Mutations in an antibody Fv designed against bacterial acylphosphatase

Target, bacterial acylphosphatase: MCTDFVRFRVIVTGLVQGVGFRYFVQERAVSLGVTGWVRNLRDGRVEAEIEGDSDLVNMLIDAMREGPTFSHVESVQAFPLSGGRHHSDFRIAPNGQ

Starting Fv, numbered sequentially along each chain (H: marks heavy-chain residues, L: light-chain residues, and target residues have no prefix): VH: QVQLVQSGAEVKKPGSSVKVSCKASGGSLSKFHVSWVRQAPGQGLEWMGWILAEEDVTNYAQKFQGRVIITADESSNTAYMELNSLKSEDTAVYYCAKLYVDYRGGSYYYDEDYEDIWGQGTMVTVSS VL: DIVLTQTPLSLPVSLGDQASISCRSSQSLLDSKGKTWLHWYLQKPGQSPKLLIYKVSNRYSGVPDRFSGSGSGTDFTLKISRVEAEDLGVYFCSQVAVGMRPTFGAGTKLELK

In silico complex, binder last:
């Protein structure tokens, strides 16, 4: 059993914009109780910051590897972040660079 | 409940460009894929591309890549399709459409995502 | 892109006949959630296409029950149990799949003998 709190920066590459990806991530994060945000990047990738119980965060990352119905996910890269909880909800954030 | 109204017919010369407008009413055009589909006389339907203004994303059919530009102006609730370097083969009726799809997946879809709505069509004639 | 092949391209009928139109896709249209985004349209002369059947077998609002759709994977069928004059026109199958990139079949013209 692992109950450690973790935080990740996640980058998703593929056909992941305009296919409901950010809504998919938000819905799954809220269902799992994972907090953070997700946004589109101008280069076509999706970026997220996700935090919570390590098991639940890993479940969200696994869901992102599958993606919503019309997506095609080529890769999901997760980069550990330090620190404690930064977020109280899961939001769709303004587009990034 | 959403309606799509297009600009009027156009006659163009080969080598020129055309820009067709598609104004939405009864809902925000930024919330759905605005697709452009054309139909040459007596022929089938040919998808050209779409814009999803909410995400600032466009997608073009390979055949039209490099010749078509699809844009949207959220303040006027209007989408545009511009086709460059016109040839006689581009003579067609051009439709804007919201095609039936649930792109948000499951819990985040809206009732209007399940609507299939076409503009009235814009005849573009390319002749020398 | 996914190719949809319709047969026949022309279907002459008498009013009251049963009609059957086939659509075959170049790859499976079944998504990971068990849904299949294969639709049928009717286009009458001078009009925009009108959705008849969505997701294989569901009748769109206002579509009479003489229209039915069936199929799975790559093979799909539209049936009209008793053709009426208002049913004449060109029928298209369409799909929406990976990347939200729709494609259309070439059409089947339903016409009087």
């Amino acid at each position: 059993m692992c109950t450690d709190f973790v935080r990740f920066r996640v980058i998703v590459t593929g056909l992941v914009q305009g296919v409901g990806f950010r809504y998919f991530v938000q819905e799954r994060a809220v269902s799992l109780g994972v907090t953070g945000w997700v946004r589109n990047l101008r280069d076509g990738r999706v970026e997220a910051e996700i935090e919570g119980d390590s098991d639940l965060v890993n479940m969200l990352i696994d869901a992102m590897r599958e993606g919503p119905t019309f997506s095609h996910v080529e890769s999901v890269q997760a980069f550990p972040l330090s620190g404690g909880r930064h977020h109280s909800d899961f939001r769709i954030a303004p587009n990034g660079q | 409940q959403v309606q799509l109204v297009q600009s009027g017919a156009e006659v163009k010369k080969p080598g020129s460009s055309v820009k067709v407008s598609c104004k939405a009413s009864g809902g925000s055009l930024s919330k759905f894929h605005v697709s452009w589909v054309r139909q040459a006389p007596g022929q089938g339907l040919e998808w050209m591309g779409w814009i999803l203004a909410e995400e600032d994303v466009t997608n073009y059919a390979q055949k039209f890549q490099g010749r078509v530009i699809i844009t949207a102006d959220e303040s006027s609730n209007t989408a545009y399709m511009e086709l460059n370097s016109l040839k006689s083969e581009d003579t067609a009726v051009y439709y804007c459409a919201k095609l039936y799809v649930d792109y948000r997946g499951g819990s985040y879809y809206y009732d209007e995502d399940y609507e299939d709505i076409w503009g009235q069509g814009t005849m573009v004639t390319v002749s020398s | 892109d996914i190719v949809l092949t319709q047969t026949p391209l022309s279907l002459p009928v008498s009013l009251g006949d049963q009609a059957s139109i086939s659509c075959r896709s170049s790859q499976s249209l079944l998504d990971s959630k068990g849904k299949t985004w294969l639709h049928w349209y009717l286009q009458k002369p001078g009009q925009s296409p009108k959705l008849l059947i969505y997701k294989v077998s569901n009748r769109y609002s206002g579509v009479p029950d003489r229209f039915s759709g069936s199929g799975s994977g790559t093979d799909f069928t539209l049936k009209i149990s008793r053709v009426e004059a208002e049913d004449l026109g060109v029928y298209f199958c369409s799909q929406v799949a990976v990347g939200m990139r729709p494609t259309f079949g070439a059409g089947t013209k339903l016409e009087l003998k």

All structures and outcomes below are computed rather than measured, and real binding may differ.

Trial 1. L:Trp37Met replaces a framework tryptophan that rests against target Phe70. The variant is predicted to bind more weakly than the starting Fv, which remains the working design. Methionine still reaches Phe70, but its thin, flexible chain probably supports the phenyl ring less well than a broad, rigid indole.

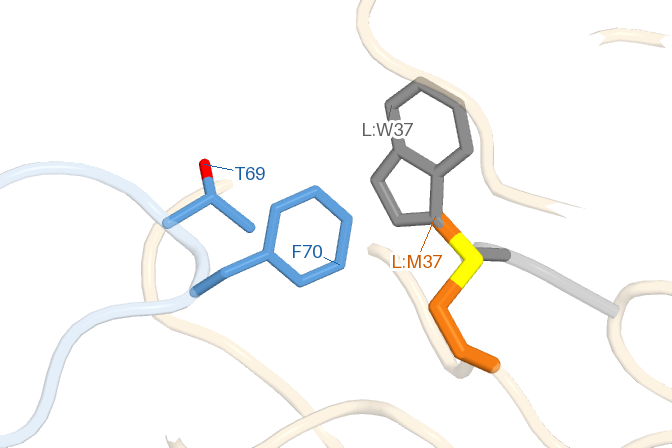
L:Trp37Met beside Thr69 and Phe70, with the old side chain in gray, the new one in orange and target residues in blue. The close-ups each come from a single predicted structure, whose polar contacts are dashed; the text goes by what most predictions agree on, which may be fewer bonds.

Trial 2. H:Glu55Trp changes a CDR-H2 glutamate that lies against Arg22, forms a salt bridge with it, and hydrogen bonds to Asn40 and the Gly18 backbone. The result is a large predicted loss, and the mutation is dropped. The variant cannot be placed reliably on the target. A bulky, neutral ring is likely a poor substitute for a carboxylate in this polar site.

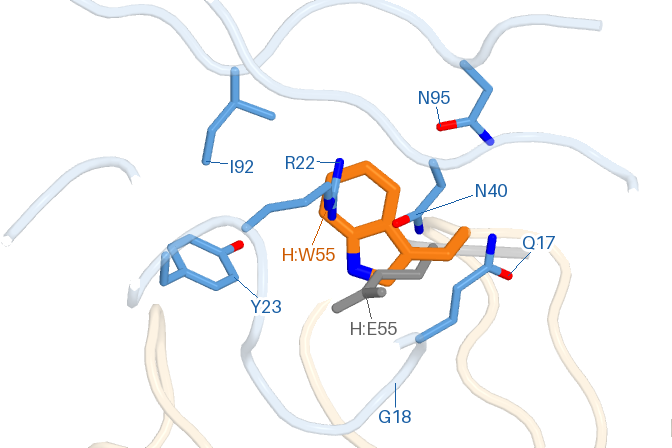
H:Glu55Trp, overlaid on the working design's pose, near Gly18, Arg22 and Asn40.

Trial 3. L:Gly99Lys adds a long, charged side chain in CDR-L3, where the glycine makes a backbone-to-backbone hydrogen bond with Phe70. Computed binding goes down, so glycine stays. The lysine lies against His72 and H:Tyr110 now meets Phe70, but the backbone bond is gone. Making room for lysine may shift the loop at a cost that the new contacts do not repay.

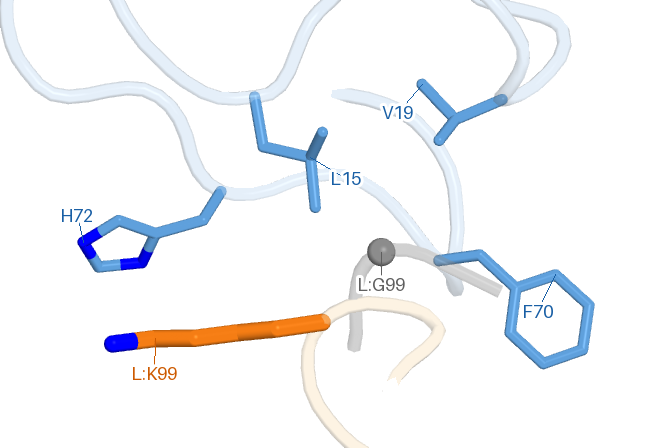
L:Gly99Lys with Leu15, Val19, Phe70 and His72.

Trial 4. L:Gly99Asn puts a shorter, neutral amide at the same point of backbone contact with Phe70. The variant is inferior by the score and is set aside. Its binding geometry is uncertain, so no new contacts can be assigned. Since a neutral residue also fares poorly, limited space is a likelier explanation than charge alone.

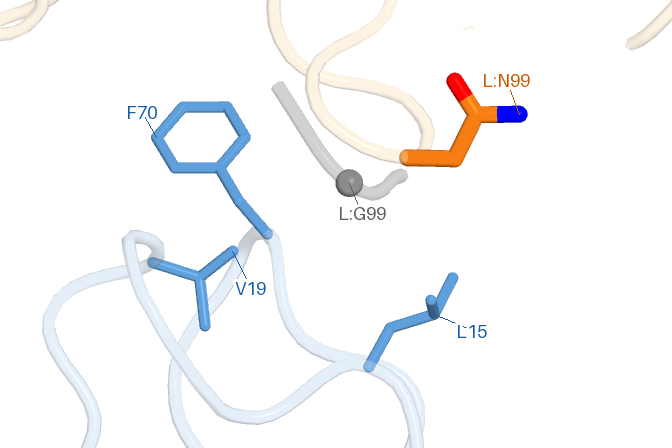
L:Gly99Asn, overlaid on the working design's pose, near Leu15, Val19 and Phe70.

Trial 5. H:Glu55Asn shortens and neutralizes the residue that engages Gly18, Arg22 and Asn40. It is predicted to diminish binding sharply, and the working design is unchanged. No dependable arrangement of the complex emerges. Asparagine can hydrogen bond but cannot form the salt bridge, which suggests that polarity is not enough without glutamate's charge or reach.

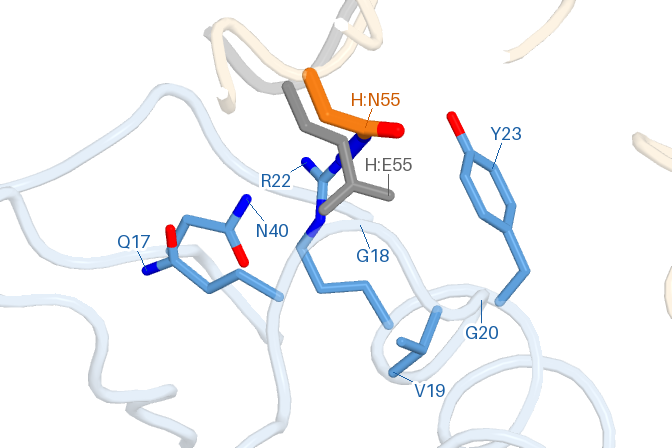
H:Glu55Asn with Gly18, Arg22, Asn40 and neighboring target residues.

Trial 6. H:Glu55Tyr offers an aromatic ring with a hydroxyl in place of the carboxylate paired with Arg22. Computed binding falls steeply, and glutamate is retained. The position of the Fv on the target is again unresolved. A phenol probably cannot reproduce the compact, charged network linking Arg22, Asn40 and the Gly18 backbone.

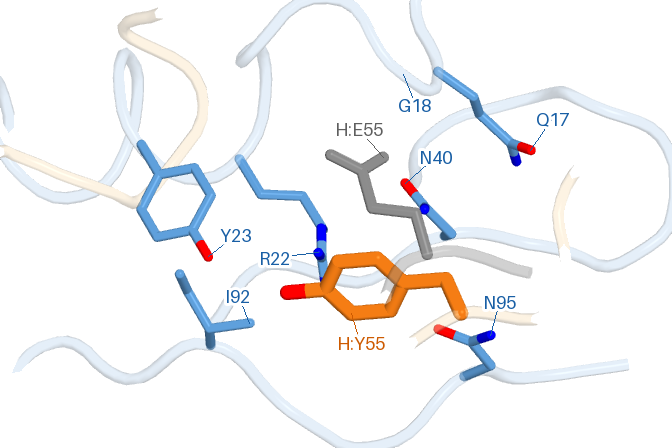
H:Glu55Tyr, overlaid on the working design's pose, near Gly18, Arg22, Tyr23 and Asn40.

Trial 7. H:Glu55Lys keeps a long, flexible side chain at the Arg22 salt bridge but reverses its charge. This variant is predicted to bind far more weakly and is discarded. It yields no trustworthy structure of the complex. Repulsion from Arg22 may contribute, but the neutral replacements also bring large losses, so the shared cause is probably removal of the carboxylate.

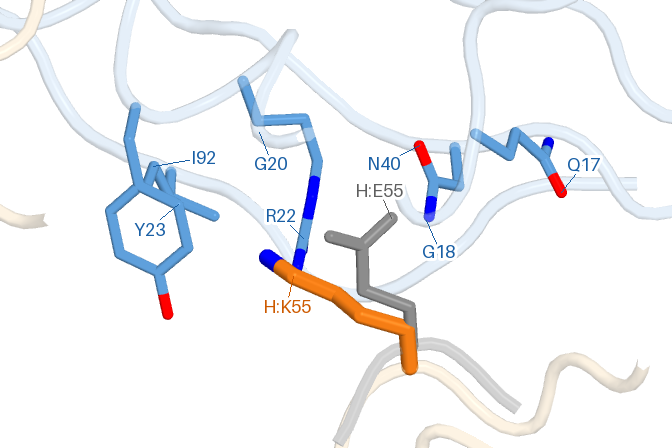
H:Glu55Lys, overlaid on the working design's pose, near Gly18, Arg22 and Asn40.

Trial 8. H:His33Tyr enlarges a CDR-H1 residue that hydrogen bonds to the backbone of Gly18. A large predicted loss follows, and histidine is kept. The prediction does not settle on a binding mode. Gly18 is already closely surrounded by H:Trp50, H:Leu52 and H:Glu55, so the longer tyrosine may crowd the site and place its polar group beyond the backbone partner.

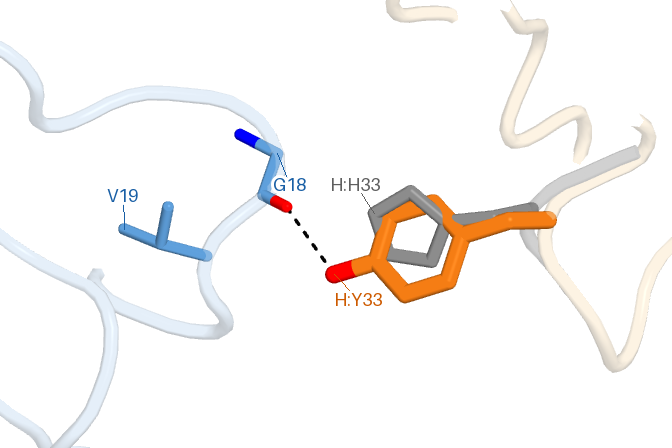
H:His33Tyr beside Gly18 and Val19.

Trial 9. L:Gly99Thr introduces a beta-branched residue where CDR-L3 bonds to the Phe70 backbone. The variant is far inferior by the score and is not carried forward. Its placement is too uncertain for contacts to be read. Branching right next to the main chain plausibly crowds this close approach, or restricts the loop's shape, more than lysine or asparagine does.

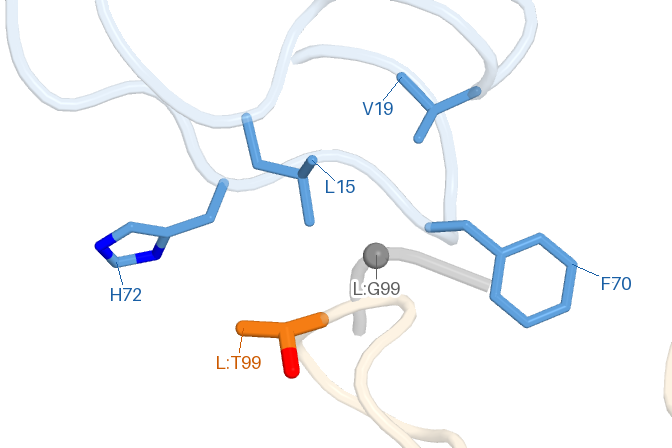
L:Gly99Thr with Leu15, Val19, Phe70 and His72.

Trial 10. H:Arg104Lys exchanges one positive residue for another in CDR-H3, where the arginine leans on Tyr23. Computed binding is essentially unchanged, and the working design keeps arginine. The lysine makes no lasting contact with the target, which suggests that the arginine's contact with Tyr23 contributes little.

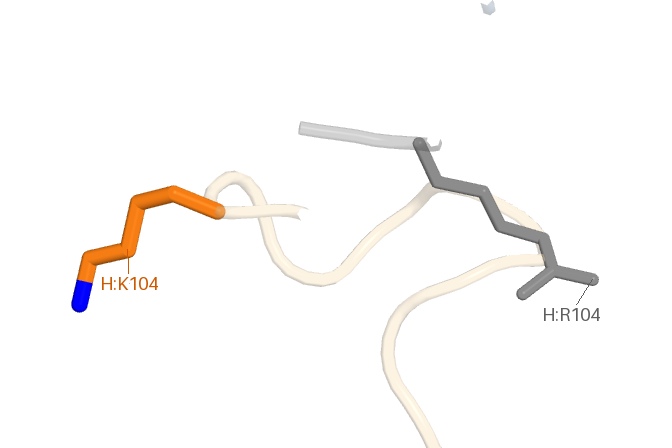
H:Arg104Lys, with the earlier binder overlaid on the new pose and no target residue near enough to show.

Trial 11. H:Arg104Gly removes that side chain against Tyr23 altogether. The variant is predicted to bind about as tightly as the working design and is not adopted. Glycine has no stable partner on the target, H:Val101 leaves Phe70, and H:Tyr103 leaves Val19 and Gly20. This stretch of CDR-H3 seems able to shift at little cost, and a positive charge at H:104 appears unnecessary.

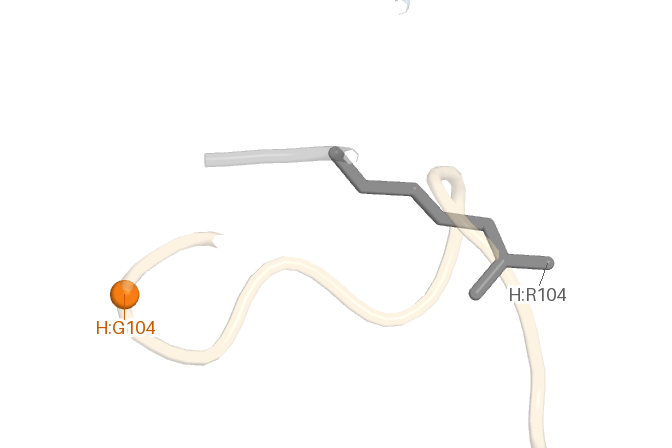
H:Arg104Gly, with the earlier binder overlaid on the new pose and no target residue within drawing range.

Trial 12. L:Gly99Ala adds a methyl group to the glycine bonded to the Phe70 backbone. There is no clear predicted gain or loss, so glycine remains. Alanine only grazes Leu15 and Phe70, and the backbone hydrogen bond is no longer seen. That bond therefore seems dispensable, and the losses with lysine, asparagine and threonine are better explained by side-chain size and shape.

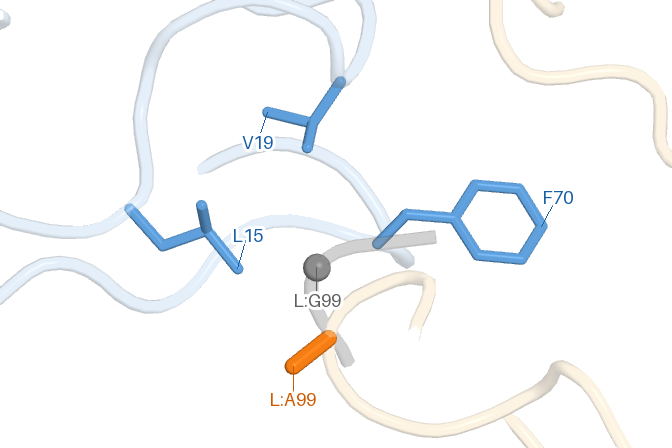
L:Gly99Ala with Leu15, Val19 and Phe70.

Trial 13. L:Asp31Ser trims and neutralizes a CDR-L1 aspartate that sits against Thr69. The two designs are about level by the score, and aspartate stays. Serine does not hold a contact with the target, so neither the charge nor the Thr69 contact appears to matter much in this setting.

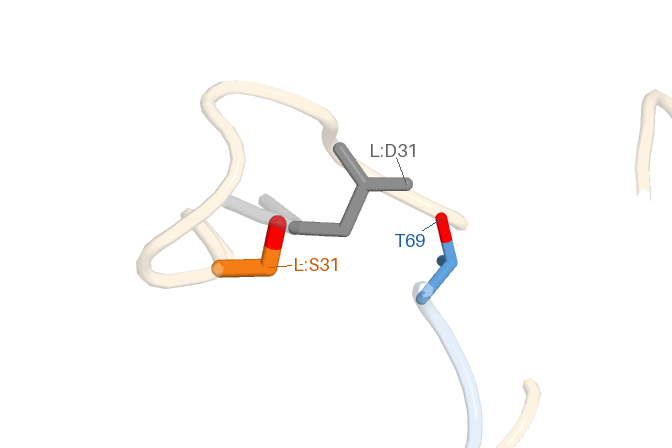
L:Asp31Ser beside Thr69.

Trial 14. H:Val101Asp places a carboxylate where a CDR-H3 valine touches Phe70. The mutation is predicted to diminish binding and is rejected. Aspartate makes no persistent target contact. Because the valine's contact also disappears in trial 11 without penalty, the likelier cost is an unpaired charge near a hydrophobic ring, or a change in the loop's shape.

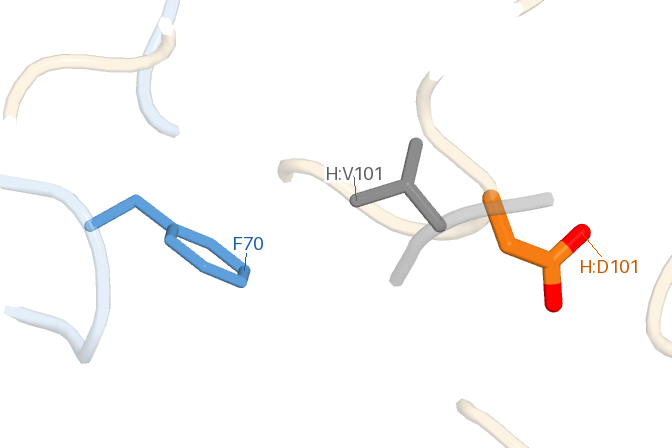
H:Val101Asp beside Phe70.

Trial 15. L:Ala97Ser adds a hydroxyl to a CDR-L3 alanine that just brushes Phe70. Computed binding goes up, and this variant becomes the working design. Serine touches Phe70 as lightly as alanine did, while H:Tyr103 gains a contact with Tyr23. The local contacts do not explain the gain, although a small adjustment of the neighboring loops is possible.

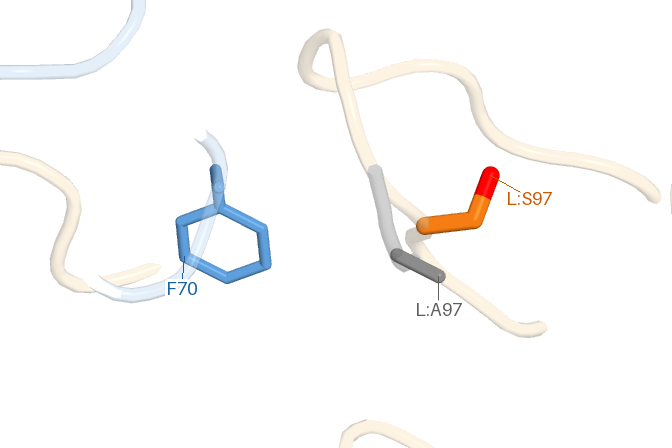
L:Ala97Ser beside Phe70.

Trial 16. L:Lys33Tyr, made on the working design that carries L:Ser97, replaces a CDR-L1 lysine lying near the similarly charged Arg28. The variant is predicted to bind more tightly and becomes the working design. Tyrosine nestles against Phe24, Gly67, Pro68 and Thr69 and hydrogen bonds to the Gly67 backbone. Its neighbor L:Ser32 gains a hydrogen bond to Glu66, while H:Val101 loses contact with Phe70. The gain probably combines relief of charge repulsion with a ring that covers nonpolar surface, though this trial cannot separate the two.

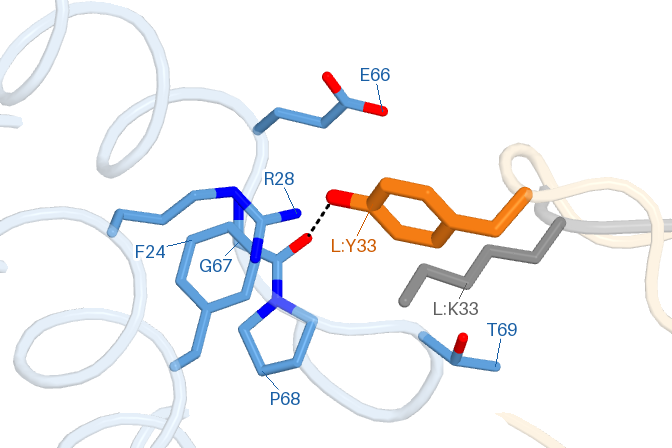
L:Lys33Tyr with Phe24, Arg28, Glu66, Gly67, Pro68 and Thr69.

The best design overall carries L:Ala97Ser and L:Lys33Tyr. It is predicted to bind far more tightly than the starting Fv, and its modelled interface is of moderate confidence.

Final Fv: VH: QVQLVQSGAEVKKPGSSVKVSCKASGGSLSKFHVSWVRQAPGQGLEWMGWILAEEDVTNYAQKFQGRVIITADESSNTAYMELNSLKSEDTAVYYCAKLYVDYRGGSYYYDEDYEDIWGQGTMVTVSS VL: DIVLTQTPLSLPVSLGDQASISCRSSQSLLDSYGKTWLHWYLQKPGQSPKLLIYKVSNRYSGVPDRFSGSGSGTDFTLKISRVEAEDLGVYFCSQVSVGMRPTFGAGTKLELK

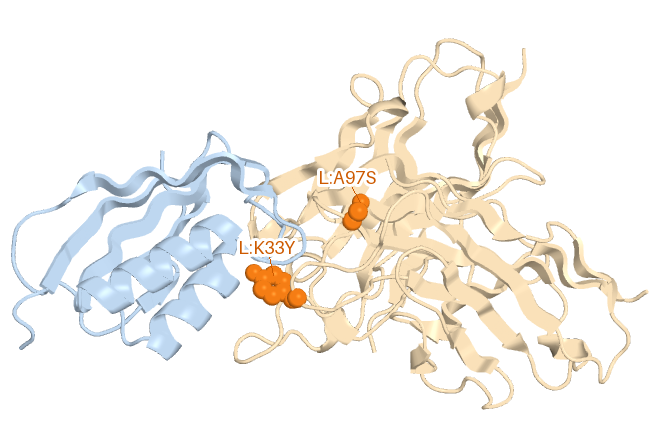
The final complex, with the target in pale blue, the Fv in pale orange and the side chains at L:33 and L:97 as orange spheres.

On this target, the predictions favor a binder that holds both the loop around Gly18 and the loop from Gly67 to Phe70. At the first, they favor glutamate at H:55, paired with Arg22 and bonded to Asn40 and the Gly18 backbone, together with histidine at H:33. Aromatic, neutral amide or positive replacements at H:55, and tyrosine at H:33, bring large predicted losses. H:Trp50 and H:Leu52 also flank Gly18, and H:Glu54 and H:Tyr108 engage the helix bearing Tyr23, but these positions are untested.

At the second loop, the predictions favor aromatic side chains: tryptophan over methionine at L:37 against Phe70, and tyrosine over lysine at L:33, near Phe24, Pro68 and the positive Arg28. They also favor serine over alanine at L:97, for reasons that remain unclear. L:99 is best kept as small as glycine or alanine, with beta-branched threonine the least favored residue tried there, and aspartate is best avoided at H:101. H:104 and L:31 tolerate the substitutions tried and appear to carry little of the predicted binding.